The target is a class I SAM-dependent methyltransferase from Halobacillus.

Target sequence: MKKEKLIKKYDSHVELHSKQHPTIEQWRERLLDGVQGNVLESGVGTGANFPYYERDIRLTGVDFSPKMIERAREEAEGLGIEANLFVEDIEEVELEPNQFDYVVSTLTLCSYPNPVEVLNRFAEWCKDDGEVLLLEHGRSTKPSIGTIQKWVDPVFHQIAGCHSDHMTLDLIKESNLTVTKAESHWSGIFHLVWARPRA

Starting minibinder sequence: SKEARDQAEKLLEMAQNPNLDDDDLGVIYMFALTFALTVGEDLAEKVDDEMYEKLINNPYLRLAFEMAVHFFEMGEARN

Modelled complex:
């Protein structure tokens, strides 16, 4: 209900979205292009990434919210994707190491008390020759915008239970992941990151 | 409300500038996101239907509003 009132109608006039001003769905499409095989997604939410997966993947999805998992199940069924979706805390779930061809996480990092530890878990679960794919928001690289983010972060925290001002690329560099490719958008507020487990 | 409509008009004016660069988009995003989070679920009621349609049809403002929805959903899931 709340989301329906806030974004009452989605109008996808594709011609209005130029190459210079992509929507988040265009970023998802670019990040997830070619994802197939055995896939882990952390923080699946309502399944916003599911349309961008190959239909023959084997998806393992985790989210701590039963409500979100219920919505994600409906999305997976509607798309015909084989998905094993679990209500679990990503910081507590136990999965076999070296298991997944891809580990995917989008717009979740800000919600973890221990984000570097979560990234290390992704590295552990990903196959040595696999890939970890991240779409995240964080603190702008421009100081004036970063100052605005600091001033509004208490409202963010109260509403979302997360922080809007973390240094996304720095967190990834502190982890057991090696960045192979990264894109920065909107003054560094948004990052697309392709990474691999550190050798 | 008048305050909400005035803020929405300012956001729309900023977002319709034909010469926006990547830093401009960061600024617009932060103002639009802050607006959406503070106005909350009653945005369509607090502005009129015409202004609401203009806001959600602007690609930069739409992204910010989609992020606001994402953050509301995260907060709701924690409850």
């Amino acid at each position: 209900m709340k989301k329906e009132k806030l974004i009452k109608k989605y109008d996808s006039h594709v011609e209005l979205h130029s190459k210079q001003h992509p929507t988040i769905e265009q970023w998802r499409e670019r990040l997830l292009d070619g994802v197939q095989g055995n896939v882990l997604e952390s923080g699946v939410g309502t399944g916003a990434n599911f349309p961008y997966y190959e239909r023959d993947i084997r998806l393992t999805g985790v989210d701590f919210s039963p409500k979100m998992i219920e919505r994600a199940r409906e999305e997976a069924e509607g798309l015909g994707i084989e998905a094993n979706l679990f209500v679990e805390d990503i910081e507590e779930v136990e999965l076999e190491p070296n298991q997944f061809d891809y580990v995917v996480s989008t717009l979740t990092l800000c919600s973890y008390p221990n984000p570097v530890e979560v990234l290390n878990r992704f590295a552990e679960w990903c196959k040595d020759d696999g890939e970890v794919l991240l779409l995240e928001h964080g603190r702008s690289t421009k100081p004036s915008i970063g100052t605005i983010q600091k001033w509004v972060d208490p409202v963010f925290h109260q509403i979302a239970g997360c922080h809007s001002d973390h240094m996304t690329l720095d967190l990834i560099k502190e982890s057991n992941l090696t960045v192979t490719k990264a894109e920065s958008h909107w003054s560094g507020i948004f990052h697309l990151v392709w990474a691999r487990p550190r050798a | 409300s008048k305050e909400a409509r005035d803020q929405a008009e300012k956001l729309l004016e900023m977002a319709q500038n034909p010469n926006l660069d990547d830093d401009d988009l960061g600024v617009i995003y932060m103002f639009a996101l802050t607006f959406a989070l503070t106005v909350g679920e009653d945005l369509a009621e607090k502005v009129d239907d015409e202004m609401y349609e203009k806001l959600i049809n602007n690609p930069y403002l739409r992204l910010a509003f989609e992020m606001a929805v994402h953050f509301f959903e995260m907060g709701e899931a924690r409850n």

All structures and binding effects described here come from prediction, with none measured in the laboratory.

## Design 1: G26→W

The predicted effect of G26→W, in the binder's second helix, is neutral. The glycine only skims the target, whereas tryptophan hydrogen-bonds to target S140 and lies against K142, S187 and I189. Binder V27 and R78 lose contacts, however, which may offset the gain. The starting design remains the current lead.

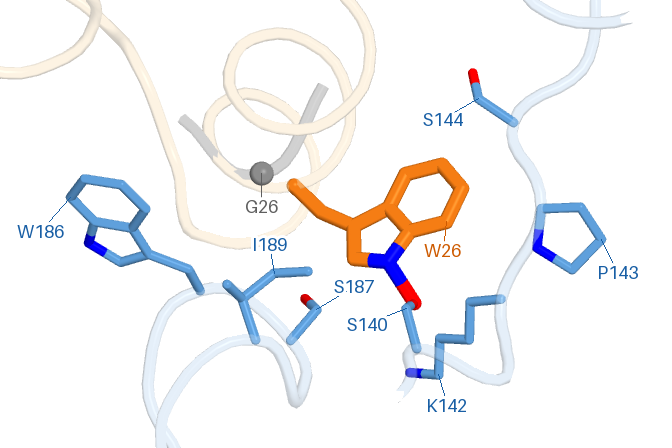
G26→W near target S140, K142, S187 and I189, with the old side chain gray, the new one orange and target residues blue. The close-ups each come from a single predicted structure, whose polar contacts are dashed; the description keeps to bonds found in a majority of the models.

## Design 2: F31→G

If F31→G were made in the same helix, predicted binding would be essentially untouched. The phenylalanine rests against target I148, and glycine makes no lasting contact. Removing a whole ring at no clear cost suggests that it contributes little in this arrangement. The mutation is not kept.

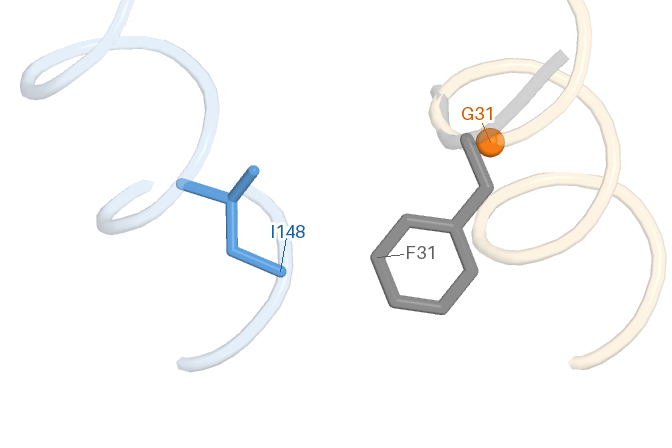
F31→G beside target I148.

## Design 3: V27→Y

As a result of V27→Y, also in helix 2, predicted affinity increases. Valine reaches only target I145. Tyrosine extends across K142, I145 and I148 and hydrogen-bonds to S144, while binder M30 also comes to touch I148. A ring tipped with a hydroxyl plausibly suits this patch, where hydrophobic side chains adjoin a serine. This design becomes the current lead.

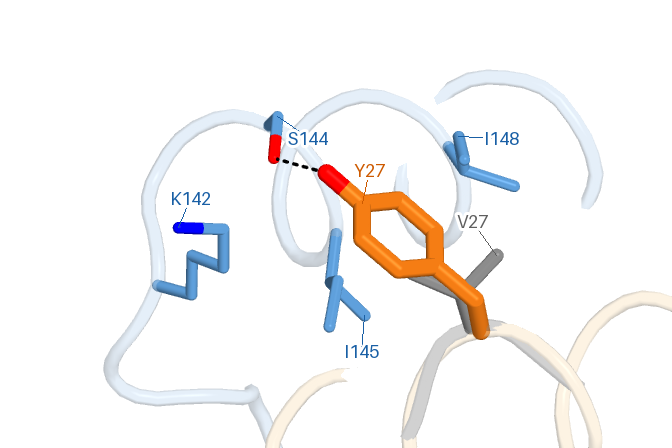
V27→Y with target K142, S144, I145 and I148.

## Design 4: L61→F

With L61→F in place in helix 4, modelled binding falls sharply. Neither side chain makes sustained contact with the target, so direct interactions do not explain the loss. Binder Y27, M30 and L43 give up contacts with target K142, I148 and L6, respectively, perhaps because the larger ring disturbs the binder's own packing. L61 stays.

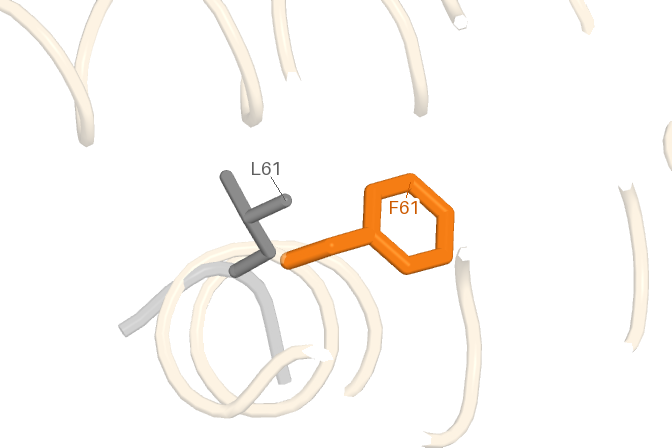
L61→F, with no target residue near enough to be drawn.

## Design 5: M74→R

The predicted affinity of the M74→R variant comes out behind that of the current lead. Methionine, in helix 4, nestles against target C110 and S111. Arginine instead forms a salt bridge with target D63 and touches M68. The ion pair apparently fails to repay the lost packing, possibly because burying charges means stripping away their water. M74 is retained.

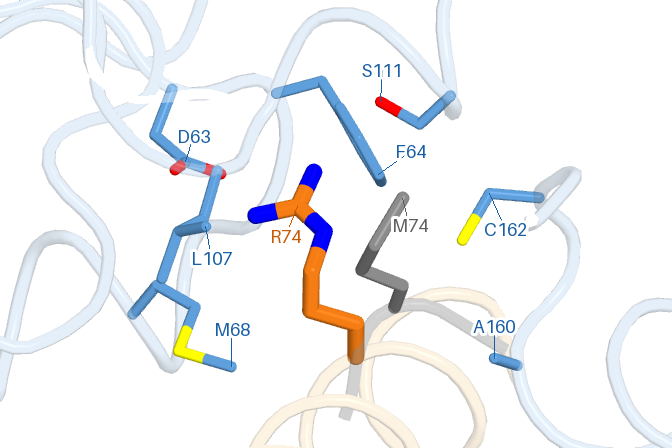
M74→R among target D63, M68, S111 and C162.

## Design 6: R62→E

The effect of R62→E on computed binding is strongly negative. This helix 4 arginine lies against target Y10, whereas the shorter glutamate only grazes Y10, H17, S18 and T23. Arginine's long chain and flat, positive tip are well suited to an aromatic partner, and a negative charge may also be unwelcome near target D11 and E15. The current lead keeps R62.

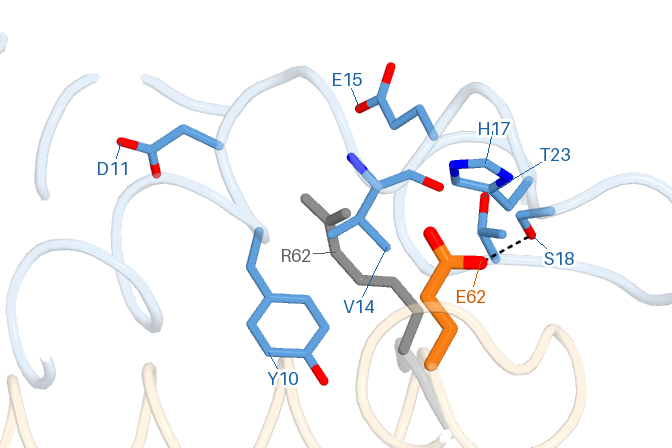
R62→E near target Y10, D11, E15, H17, S18 and T23.

## Design 7: E66→L

Were E66→L made in helix 4, binding would probably be much the same. Leucine removes a like-charge approach to target E25 and gains contact with I7. Both changes look favorable, but binder D49 loses its salt bridge with target K9 and binder L43 leaves target L6, which may cancel the benefit. The mutation is set aside.

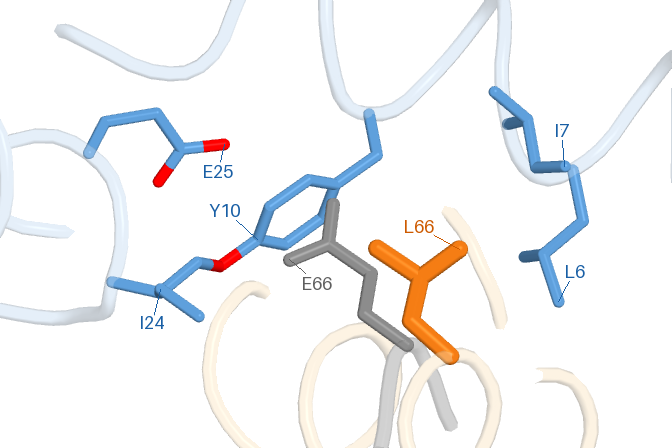
E66→L near target I7, Y10, I24 and E25.

## Design 8: I56→L

Following I56→L in helix 3, predicted affinity holds. Isoleucine touches target K9 and Y10, and leucine keeps only Y10. Binder Y52 also loses hydrogen bonds to the target backbone, without evident cost. Either hydrophobic isomer seems to serve, and the current lead is unchanged.

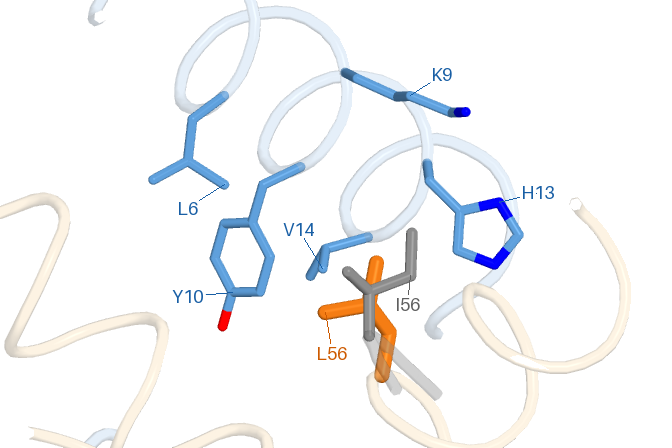
I56→L beside target K9 and Y10.

## Design 9: E41→L

With E41→L in helix 3, predicted binding falls. Glutamate lies against target K2, while leucine turns to K3 and L6. Binder L43 loses its own contact with L6, and the salt bridge from binder D49 to target K9 disappears. This lysine-rich end of the target probably suits an acidic neighbor better than an extra hydrophobic one, and E41 stays.

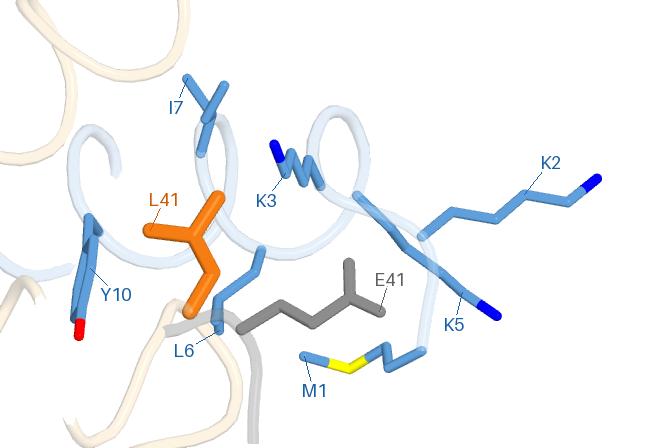
E41→L near target K2, K3, K5 and L6.

## Design 10: L25→Q

In predicted affinity, the L25→Q variant comes out far behind the current lead. Leucine, in helix 2, rests against target W186. Glutamine preserves that contact and even adds a hydrogen bond to it, although binder D22 loses a backbone hydrogen bond to target S187. The likely lesson is that an added hydrogen bond need not compensate for replacing hydrophobic cover on a tryptophan with an amide. L25 is kept.

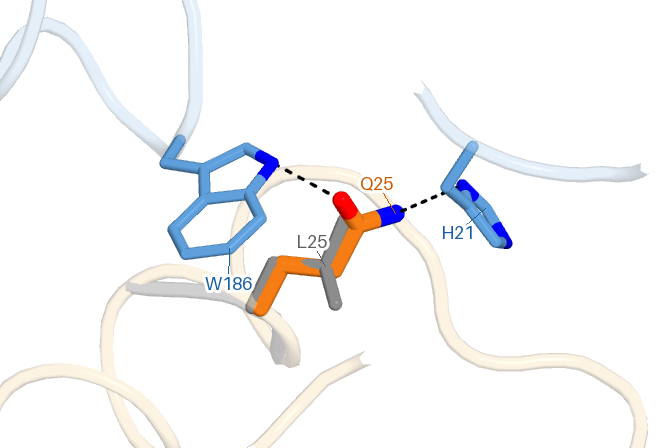
L25→Q with target H21 and W186.

## Design 11: D48→Y

The effect of D48→Y on predicted binding is positive. The aspartate, in helix 3, has no persistent partner on the target. Tyrosine fits against target L6, K9, Y10 and H13 and hydrogen-bonds to H13, so both ring and hydroxyl find a use.

The binder also settles into a different position. Its first helix gains contacts, with E3 and Q7 meeting target V155 and binder K10 meeting target W151, while binder D22 releases target W186 and S187. The gain may reflect this rearrangement as much as the tyrosine's own contacts. This design, carrying Y27 and Y48, becomes the current lead.

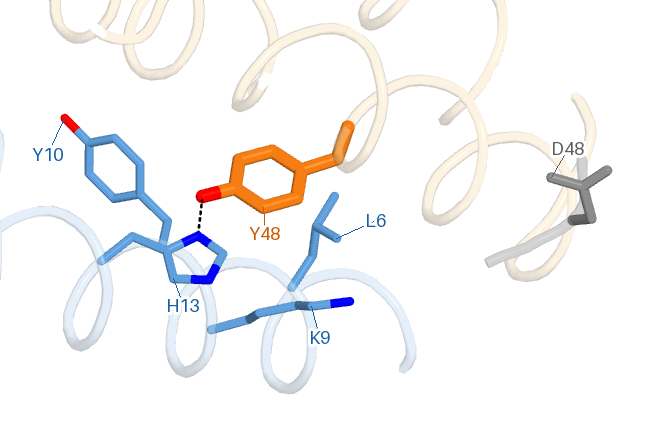
D48→Y with target L6, K9, Y10 and H13, the old binder overlaid on the new pose.

## Design 12: Y60→R

If Y60→R were made in helix 4, binding would probably be little changed. Both side chains lie against target W186, consistent with arginine's flat guanidinium group standing in for a ring. Binder E45 loses a salt bridge with target K5, to no clear effect. Y60 remains.

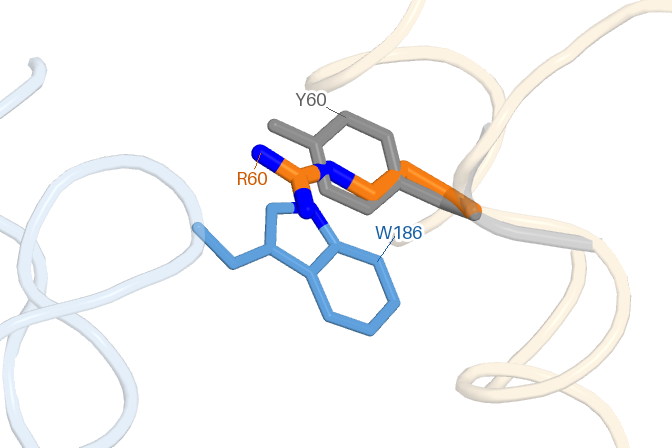
Y60→R beside target W186.

## Design 13: D24→E, F31→I and F72→I

As a result of D24→E, F31→I and F72→I together, predicted affinity increases. In helix 2, E24 keeps the aspartate's hydrogen bond to target S144 but exchanges a salt bridge with K142 for packing against K142 and I145. Binder F31, which since the repositioning touches target V152, F156 and S164, gives way to an isoleucine that retains the hydrophobic partners V152 and F156. In helix 4, F72 contacts target K3, whereas I72 only brushes K3 and I159.

Binder Q7 also gains a hydrogen bond to the backbone of target W151. Smaller hydrophobic side chains may let the surfaces fit more comfortably, but no mutation can be credited individually. All three pass into the current lead.

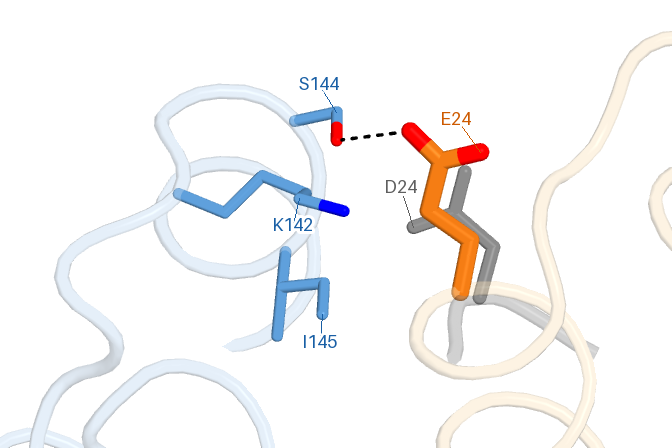
D24→E with target K142, S144 and I145.

## Design 14: L63→V

With L63→V in place in helix 4, modelled binding stays level. Leucine sits among target P22, T23, I24, W27 and W186, and valine reaches all but P22. The site appears to tolerate a smaller side chain that is still hydrophobic. The current lead keeps L63.

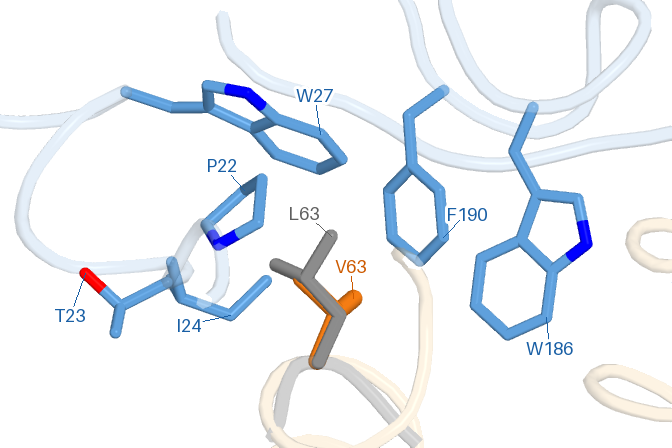
L63→V among target P22, T23, I24, W27 and W186.

## Design 15: F35→H

The expected affinity of the F35→H variant comes out about even with that of the current lead. Phenylalanine, in helix 2, covers target V152, V155, F156 and I159, and histidine loses only V152. A flat ring, even a more polar one, seems sufficient here. The mutation is not adopted.

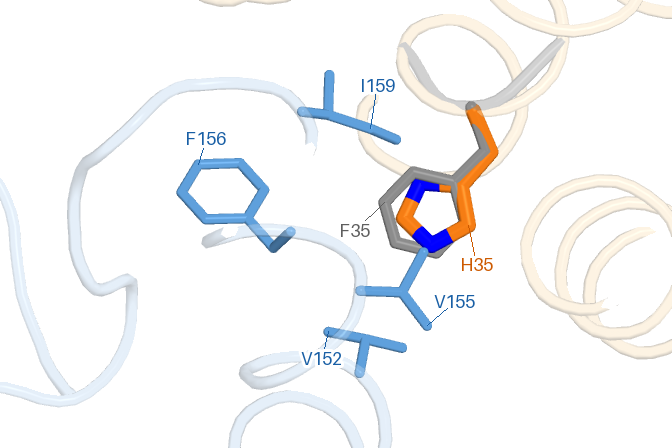
F35→H with target V152, V155, F156 and I159.

## The final design and the target's preferences

The best design overall is design 13, which carries D24→E, V27→Y, F31→I, D48→Y and F72→I. It is predicted to bind far better than the starting design, and its interface is modelled with confidence.

Final sequence: SKEARDQAEKLLEMAQNPNLDDDELGYIYMIALTFALTVGEDLAEKVYDEMYEKLINNPYLRLAFEMAVHFIEMGEARN

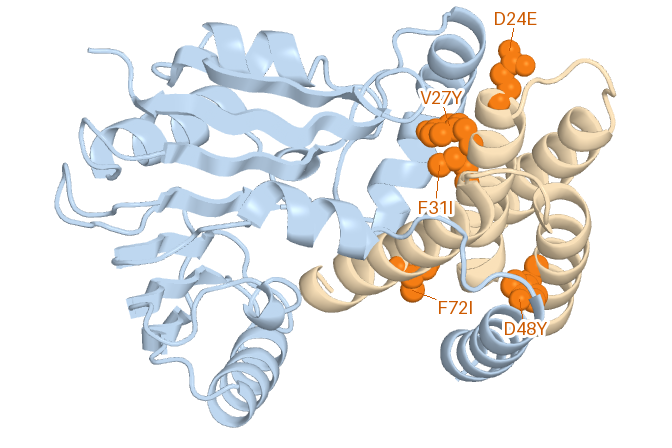
The final complex, with the target pale blue, the binder pale orange and side chains that differ from the start as orange spheres.

The predictions favor tyrosines where hydrophobic surface meets polar groups: binder Y27 against target I145, I148, Q149 and I189, and binder Y48 against target L6, K9, Y10 and H13. Binder I31 and F35 cover the hydrophobic stretch from target V152 to I159, while binder L63, M67 and F71 supply nonpolar contact around target I24, W27, F190 and F156. Some latitude exists, since valine at binder position 63, histidine at 35 and arginine at 60 are each tolerated.

The favored charges are arginine at binder position 62, against target Y10, and acidic residues facing the target's N-terminal lysines. In the final model, binder E41, E45, D49, E73 and E76 all form salt bridges there, though only E41 is tested by mutation.

The predictions argue most strongly against glutamate at binder position 62, glutamine at 25 and phenylalanine at 61, and also against arginine at 74 and leucine at 41, all tried before the binder changes position. They favor preserving hydrophobic packing over trading it for a new hydrogen bond or salt bridge, and caution against adding bulk at position 61 even where it seems to lie clear of the target.